# Substitutions in a helical minibinder against RsfS

The target was the ribosomal silencing factor RsfS from Zymomonas mobilis subsp. mobilis: MPAPSSPRKNQTSFDPEMLLKLVTDSLDDDQALEIATIPLAGKSSIADYMVIASGRSSRQVTAMAQKLADRIKAATGYVSKIEGLPAADWVLLDAGDIIIHLFRPEVRSFYNLERMWGFGDESDQPVSQSVLS

The starting design was an 80-residue minibinder: NEAEIRELKKNLRQLLQYREITERELRRYQELLEELRAEEADEDDEDVVETKESIMRYKGFLRLDQYMINLTEDEIAKLQ

Predicted starting complex, target first:
Amino acid sequence: MPAPSSPRKNQTSFDPEMLLKLVTDSLDDDQALEIATIPLAGKSSIADYMVIASGRSSRQVTAMAQKLADRIKAATGYVSKIEGLPAADWVLLDAGDIIIHLFRPEVRSFYNLERMWGFGDESDQPVSQSVLS
Amino acid sequence: NEAEIRELKKNLRQLLQYREITERELRRYQELLEELRAEEADEDDEDVVETKESIMRYKGFLRLDQYMINLTEDEIAKLQ
Repeated sequence: MPAPSSPRKNQTSFDPEMLLKLVTDSLDDDQALEIATIPLAGKSSIADYMVIASGRSSRQVTAMAQKLADRIKAATGYVSKIEGLPAADWVLLDAGDIIIHLFRPEVRSFYNLERMWGFGDESDQPVSQSVLS
Repeated sequence: NEAEIRELKKNLRQLLQYREITERELRRYQELLEELRAEEADEDDEDVVETKESIMRYKGFLRLDQYMINLTEDEIAKLQ
């Protein structure tokens, strides 16, 4: 095992691009709506990516969050931190290299984290336009 | 890394504003619940149930606001 002098995310030695694919695939499998990816490299060192998606109900948001956490742990060994349960109008899953936000749609519109982390100073892009980035 | 710290501080200011809004909304629903109880509404009353659900919702938002604030503050501290 390598020495513990690795970066802050050494427990997830998983390639960030592969982790991103795992995250987006998991959300897609669970019928998440409007999956948006915000690259943070070069802008913020809080994570490599921020992923934002919607669920149709608090039950779906809860289920998506738990399944995503399980799939990340199975693939990488990383135990994600989950906040926002049981209400599940907004659930945050901190997977280290990637921070995932799952929202009910009206809550997502209110917080508009895409603007804060991706487009805060530069543009007012609709959420649907950033799905493929 | 002054540019990154500046951007994180901008995001922190926005998060603090969201926390203030969330705290204000939470207080309003807590006051509404107190009002309903002073009017002797049953705990099963539709307005009481809805108000308690809103309180739970805003408590959740407050925890998430605080989580993101802490994460942002910790990152600023690491970069300084």

All structures and binding effects described here were computed, and none was measured.

Two binder helices formed the starting interface. Helix 1 lay against target helix residues F110, Y111 and M116. Helix 2 crossed target strands bearing W90, L92 and H101, a largely nonpolar surface bordered by acidic E83, D89 and D94, and reached the target's loop at S45 and I46. Each variant was made from, and compared with, the best design so far, called the incumbent.

## Y67K

Binder Y67, in helix 2, rested on target E83, L92 and D94 and hydrogen-bonded to D94. The Y67K form probably gripped the target less tightly in the prediction and was set aside. Lysine kept only the E83 contact, suggesting that a positive charge near these acids could not replace a ring covering L92 and a hydroxyl reaching D94.

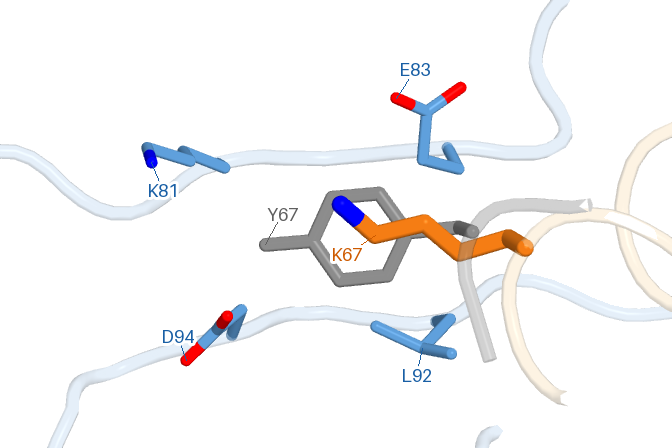
Y67K, with the old side chain in gray, the new one in orange, and target K81, E83, L92 and D94 in blue. Only one of the repeated predictions is pictured each time, with dashes for its possible hydrogen bonds; the discussion ignores those that don't recur across predictions.

## Y18H and M68H

Binder Y18 lay against target F110 and Y111, bonding to the latter's backbone, while binder M68 touched target L92, H101 and W117. With histidine at both positions, predicted affinity was lost. The binder could not be placed reliably. Polar histidine may suit these nonpolar surfaces poorly, but neither substitution could be blamed individually.

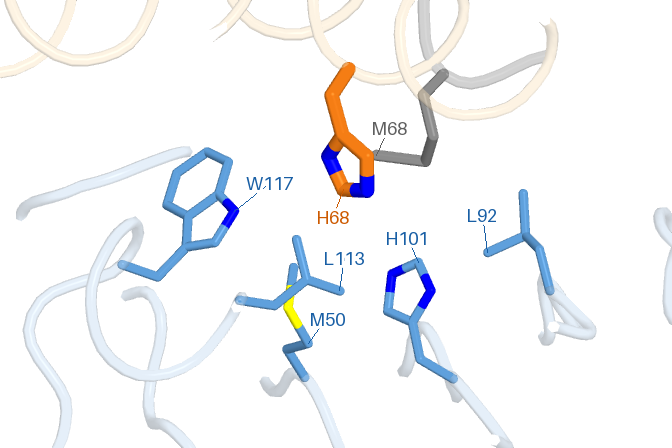
M68H with target M50, L92, H101, L113 and W117.

## L64W

Binder L64 sat on target E83, W90, V91 and L92. Predicted binding after L64W was far weaker. No dependable arrangement of the complex emerged, but a plausible inference is that tryptophan was too bulky for the space between helix 2 and the target's strands.

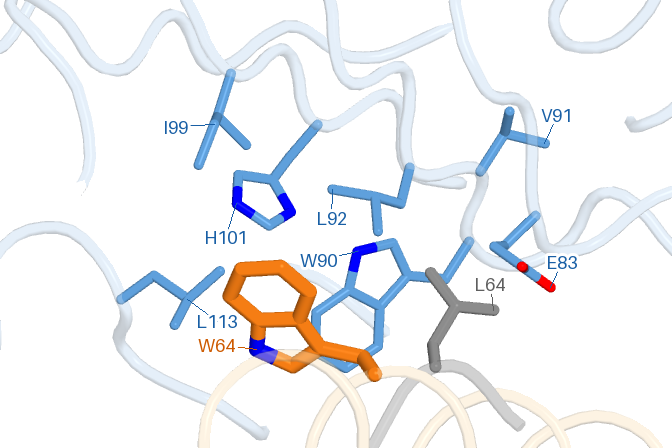
L64W among target residues including E83, W90, V91 and L92.

## M56F

Binder M56 touched target P86 and A87. The M56F variant performed on par with the incumbent in the calculations and was not kept. Phenylalanine met the same loop residues, so its ring apparently offered little that methionine had not supplied.

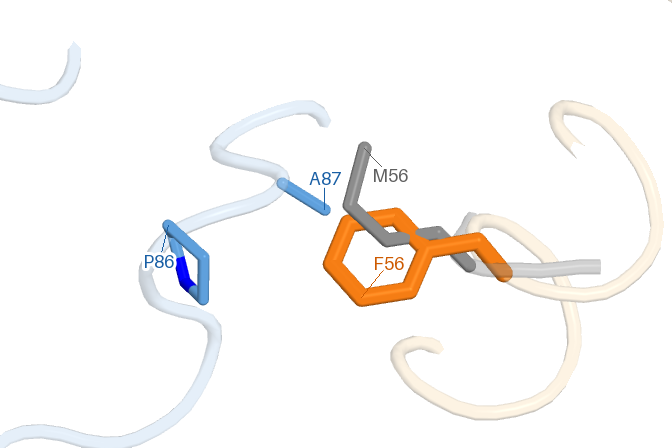
M56F beside target P86 and A87.

## D65N

Binder D65 touched target Y111 and hydrogen-bonded to it. Bearing D65N, the binder was predicted to bind with about the same strength, and the incumbent stayed. The binder shifted, leaving asparagine only grazing target W90 and Y111. Removing the charge while keeping a polar side chain seemed to bring no net benefit.

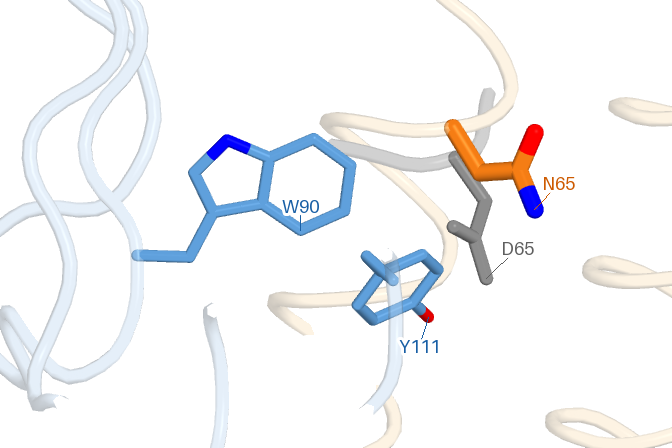
D65N beside target W90 and Y111.

## M68F

Binder M68, which nestled against target L92, H101 and W117, was changed alone to phenylalanine. This variant was predicted to associate less readily than the incumbent. There was no trustworthy pose to inspect. Since both residues are nonpolar, the site may have needed methionine's slender, flexible shape.

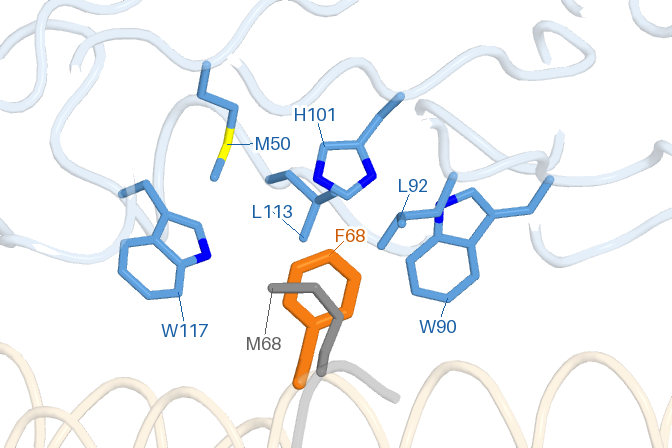
M68F among target residues including M50, L92, H101 and W117.

## F61W

Binder F61 leaned on target D89, W90 and V107. The F61W form was predicted to grip less tightly. Yet tryptophan kept those neighbors, added target Y111 and L132, and hydrogen-bonded to D89. The contacts did not explain the loss, a reminder that touching more of the target need not improve a design.

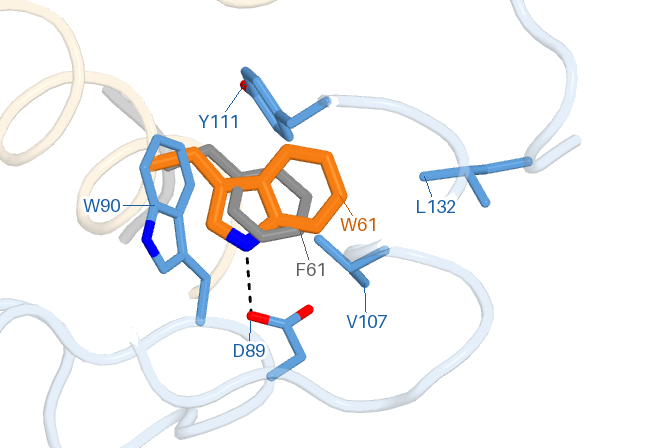
F61W with target D89, W90, V107, Y111 and L132.

## L15D and E75T

Binder L15 touched target M116, while binder E75 met target S45 and I46 and hydrogen-bonded to S45. As a result of L15D and E75T, predicted affinity was neither gained nor lost, and the pair was dropped. The binder took a different pose, with D15 making no consistent contact and T75 just brushing target M116. Neither original contact seemed indispensable, although the rearrangement may have masked their value.

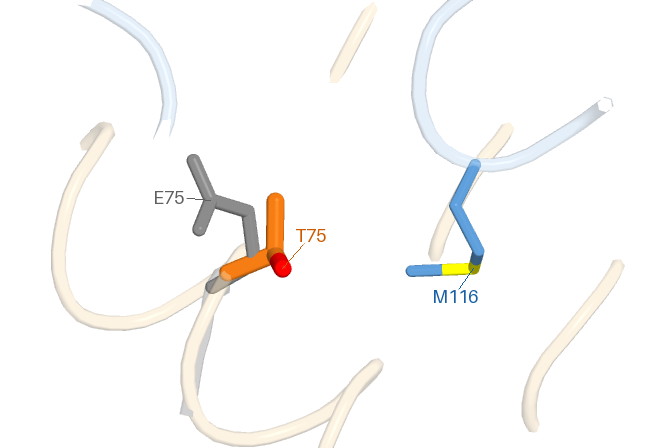
E75T near target M116, with the old binder laid onto the new pose.

## E4M

Binder E4, early in helix 1, only skimmed the target's K43, S44 and S45 loop. Computed binding after E4M was about the same, so glutamate stayed. Methionine settled against target K43, while binder Y18 lost its backbone hydrogen bond to target Y111. The new contact may have been too peripheral to matter.

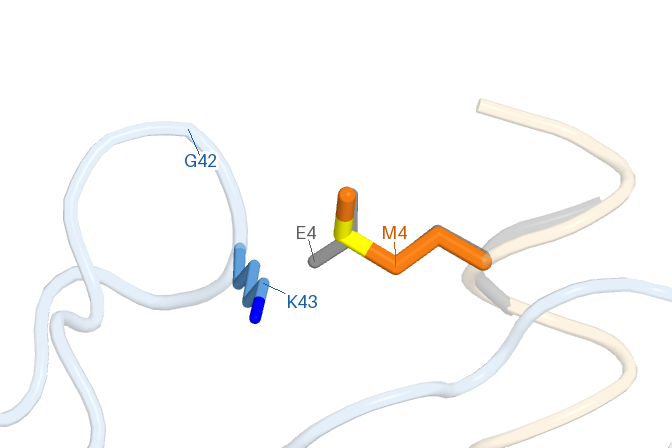
E4M near target G42 and K43, with the old binder laid onto the new pose.

## N11M and Q14R

Binder N11 and Q14 both rested on target M116. The variant carrying N11M and Q14R was predicted to perform worse than the incumbent. M11 touched target M116 and W117, while R14 reached target F119 and bonded to the backbone of M116 and S123. The binder shifted, however, separating its Y18 from target F110 and its R57 from target D89. The new contacts may have cost more useful ones.

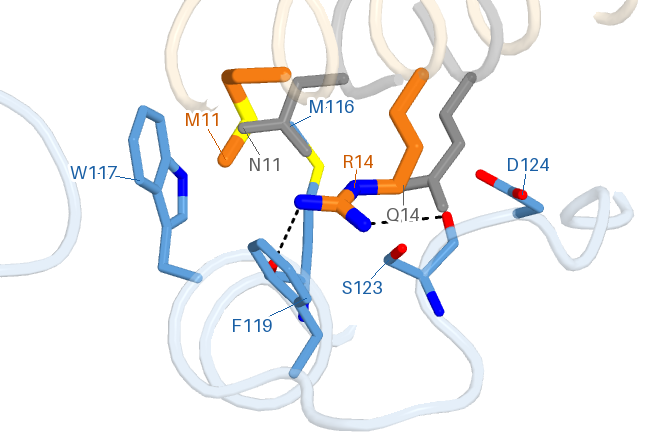
N11M and Q14R with target M116, W117, F119, S123 and D124.

## D65I

Binder D65, the hydrogen-bond partner of target Y111, was replaced with isoleucine. Bearing D65I, the binder was predicted to bind more strongly, and it became the incumbent. Isoleucine gave up the hydrogen bond and lay against both W90 and Y111 of the target. Because uncharged asparagine had made little difference, the gain probably came from placing a nonpolar side chain against these aromatic rings.

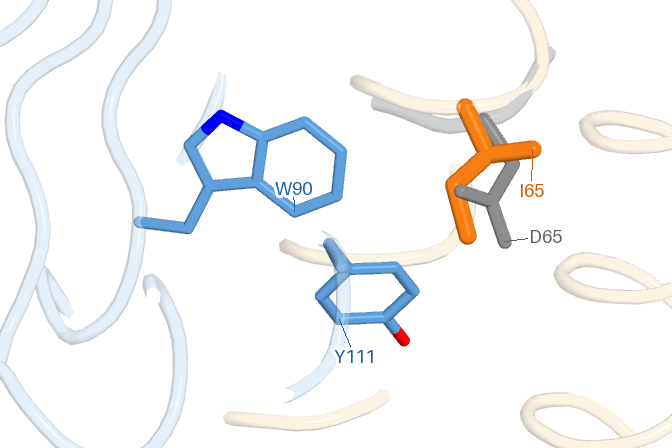
D65I beside target W90 and Y111.

## L64P

In the design carrying I65, binder L64 contacted target E83, W90, V91 and L92. The L64P variant was predicted to associate far more readily and took over as incumbent. Proline touched target E83, G84, W90 and L92, and a shift in pose brought binder R63 onto target E83 and binder M68 onto target I99.

Proline usually disrupts helices because it lacks a backbone amide hydrogen. Here its compact ring may have let helix 2 seat better on the strands, a reading consistent with the large loss from tryptophan.

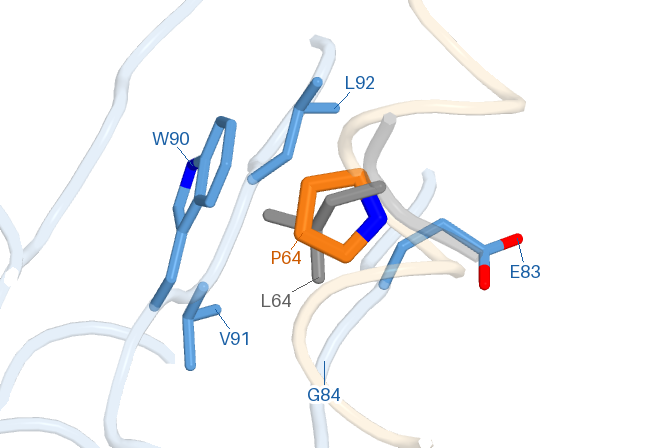
L64P with target E83, G84, W90, V91 and L92.

## E7F and F61R

Binder E7 scarcely reached target K43, while binder F61 now touched target D89, W90, V107 and Y111. The form with E7F and F61R was predicted to grip more tightly, and both substitutions were carried forward.

F7 lay against target K43, S44, W117 and F119. R61 formed a salt bridge with target D89 while staying against V107 and Y111. Nearby, binder L8 gained contact with target W117, and binder N11 bonded to the backbone of target M116. An aromatic anchor for helix 1 and a complementary charge on helix 2 were both plausible contributors, but neither was tested alone.

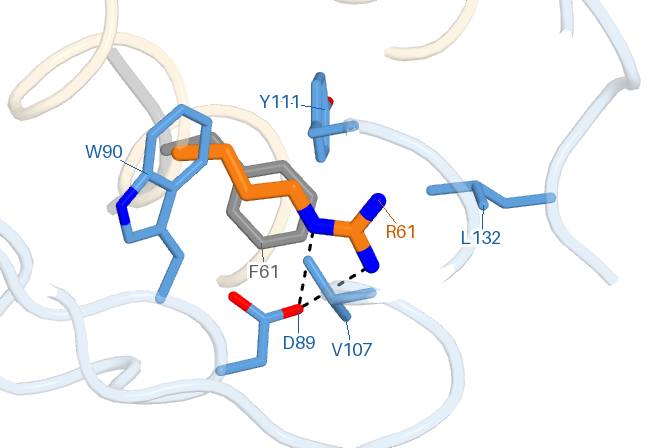
F61R with target D89, W90, V107, Y111 and L132.

## E4M alongside F7

Binder E4 now touched target K43 and S44, with hydrogen bonds to S44 and the S45 backbone. E4M brought no clear gain or loss of predicted affinity and was not retained. Methionine stayed against K43 and S44 without those bonds, and binder R6 paired with target D121. The loop hydrogen bonds appeared dispensable or easily offset.

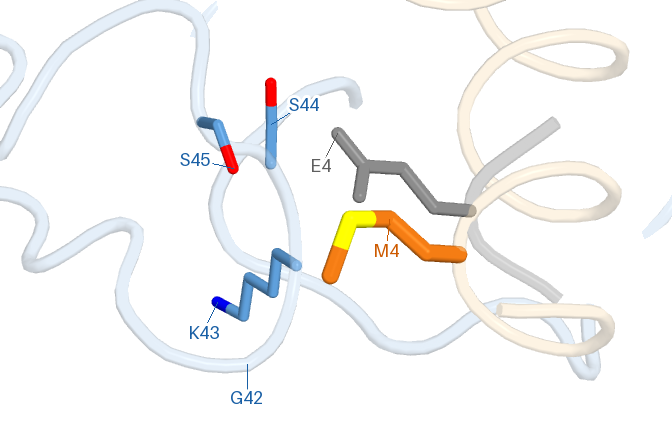
E4M beside target G42, K43, S44 and S45.

## R61W

Binder R61 formed a salt bridge with target D89 and touched V107 and Y111. Predicted binding after R61W was probably weaker, so arginine stayed. Tryptophan kept these neighbors but exchanged the salt bridge for a hydrogen bond, and binder R57 lost contact with D89. Charge may have mattered, though tryptophan had also trailed uncharged phenylalanine, which suggested a problem with its size or shape.

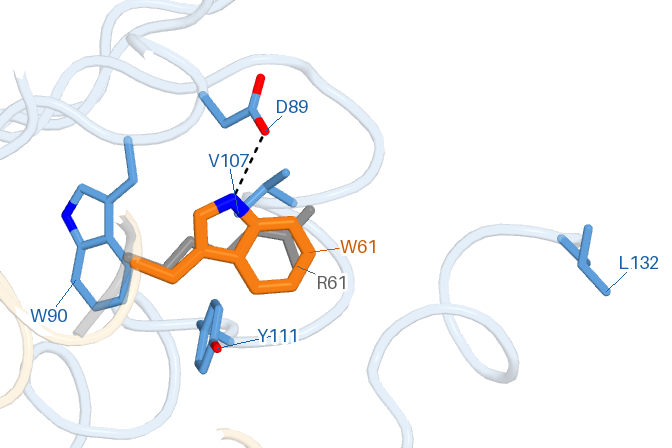
R61W with target D89, W90, V107, Y111 and L132.

## K10N

Binder K10 had no lasting contact with the target. The K10N variant was predicted to perform on par with the incumbent and was left behind. Asparagine touched target S123 and bonded to its backbone. That residue lies in the target's C-terminal stretch, which may be too mobile to reward an added hydrogen bond.

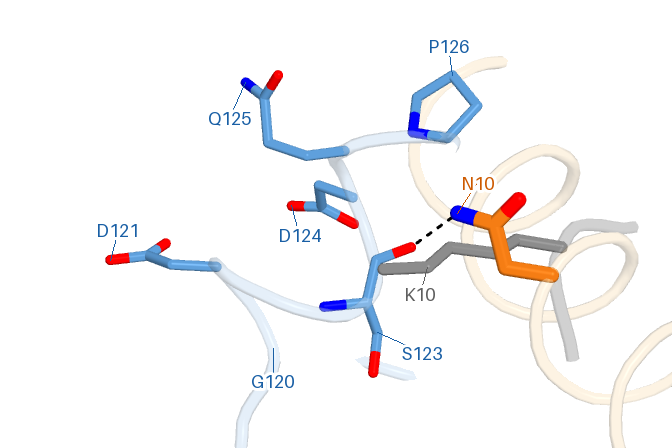
K10N near target residues including D121, S123 and D124.

## N11M

Binder N11 touched target M116 and W117 and bonded to the M116 backbone. Bearing N11M alone, the binder had essentially unchanged predicted strength, and the incumbent stood. Methionine kept both neighbors without the bond, while binder F7 and L8 lost contact with target W117. This hinted that Q14R caused the earlier pair's loss, although the surrounding design had since changed.

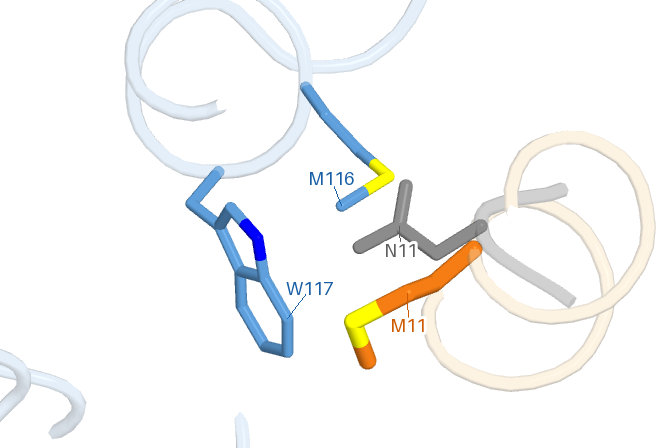
N11M beside target M116 and W117.

## A3K and M56I

Binder A3 made no regular target contact, and binder M56 touched target A87. With A3K and M56I, the variant was expected to associate about as readily as the incumbent, and neither was adopted. K3 formed a salt bridge with target E122, and I56 stayed on target A87. Exposed charge pairs often yield little because water competes for both partners, which may have applied here.

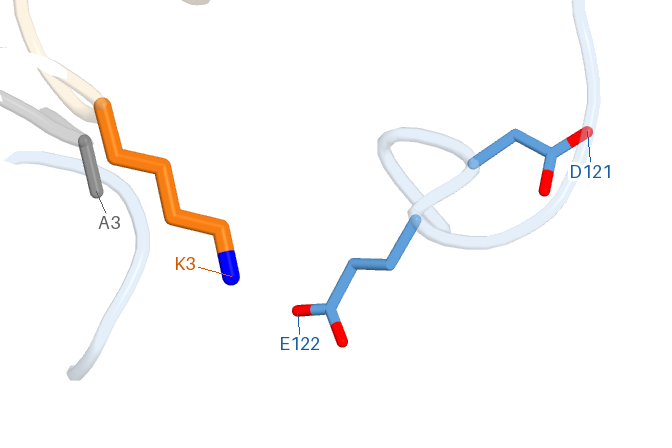
A3K near target D121 and E122.

## E4M and Y18F

Binder E4 hydrogen-bonded to the target's S44 and S45, while binder Y18 touched target F110, Y111 and M116 and bonded to the backbone of F110 and Y111. The form with E4M and Y18F was predicted to grip about as tightly, leaving the incumbent in place. M4 lay on target K43 and S44, and F18 kept the tyrosine's neighbors without its hydrogen bonds. The hydroxyl therefore seemed unnecessary while the ring remained.

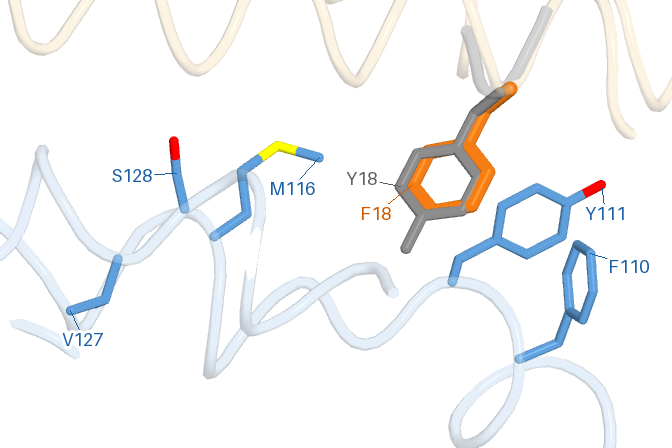
Y18F with target F110, Y111, M116, V127 and S128.

## The best design and what RsfS wants from a binder

The best design carried E7F, F61R, L64P and D65I, and was predicted to bind far more strongly than the start, with a confidently modelled interface.

Its sequence was: NEAEIRFLKKNLRQLLQYREITERELRRYQELLEELRAEEADEDDEDVVETKESIMRYKGRLRPIQYMINLTEDEIAKLQ

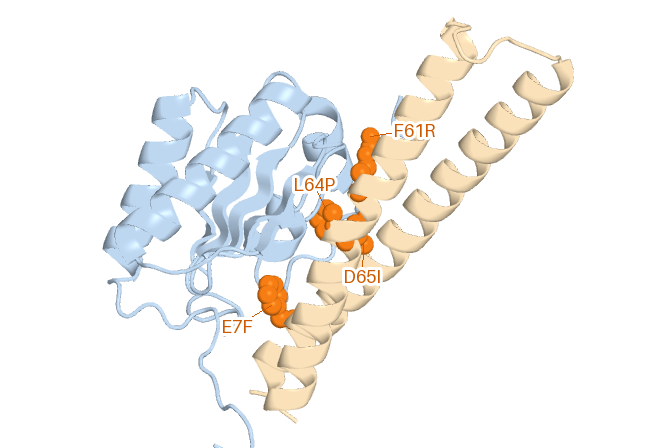
The whole final complex, with the target in pale blue, the binder in pale orange, and side chains that differ from the start as orange spheres.

The predictions favored a closely fitted, nonpolar center on binder helix 2: compact proline at 64 against target W90 and L92, isoleucine at 65 against target W90 and Y111, and flexible methionine at 68 against target L92, H101 and W117. Tyrosine at 67, reaching target D94, was probably preferable to lysine. Arginine at 61, facing target D89, was favored jointly with phenylalanine at 7, which met target W117 and F119. At binder position 18, either tyrosine or phenylalanine appeared able to cover target F110 and Y111.

The predictions disfavored tryptophan at binder position 64 most strongly, and also tryptophan at 61, phenylalanine at 68, histidines at 18 and 68 together, and N11M combined with Q14R. They were largely indifferent to the substitutions tried at 3, 4, 10 and 56, and gave no clear reward for extra contacts with the target's C-terminal stretch. Above all, they favored side chains of suitable size and nonpolar character around target W90, L92 and Y111.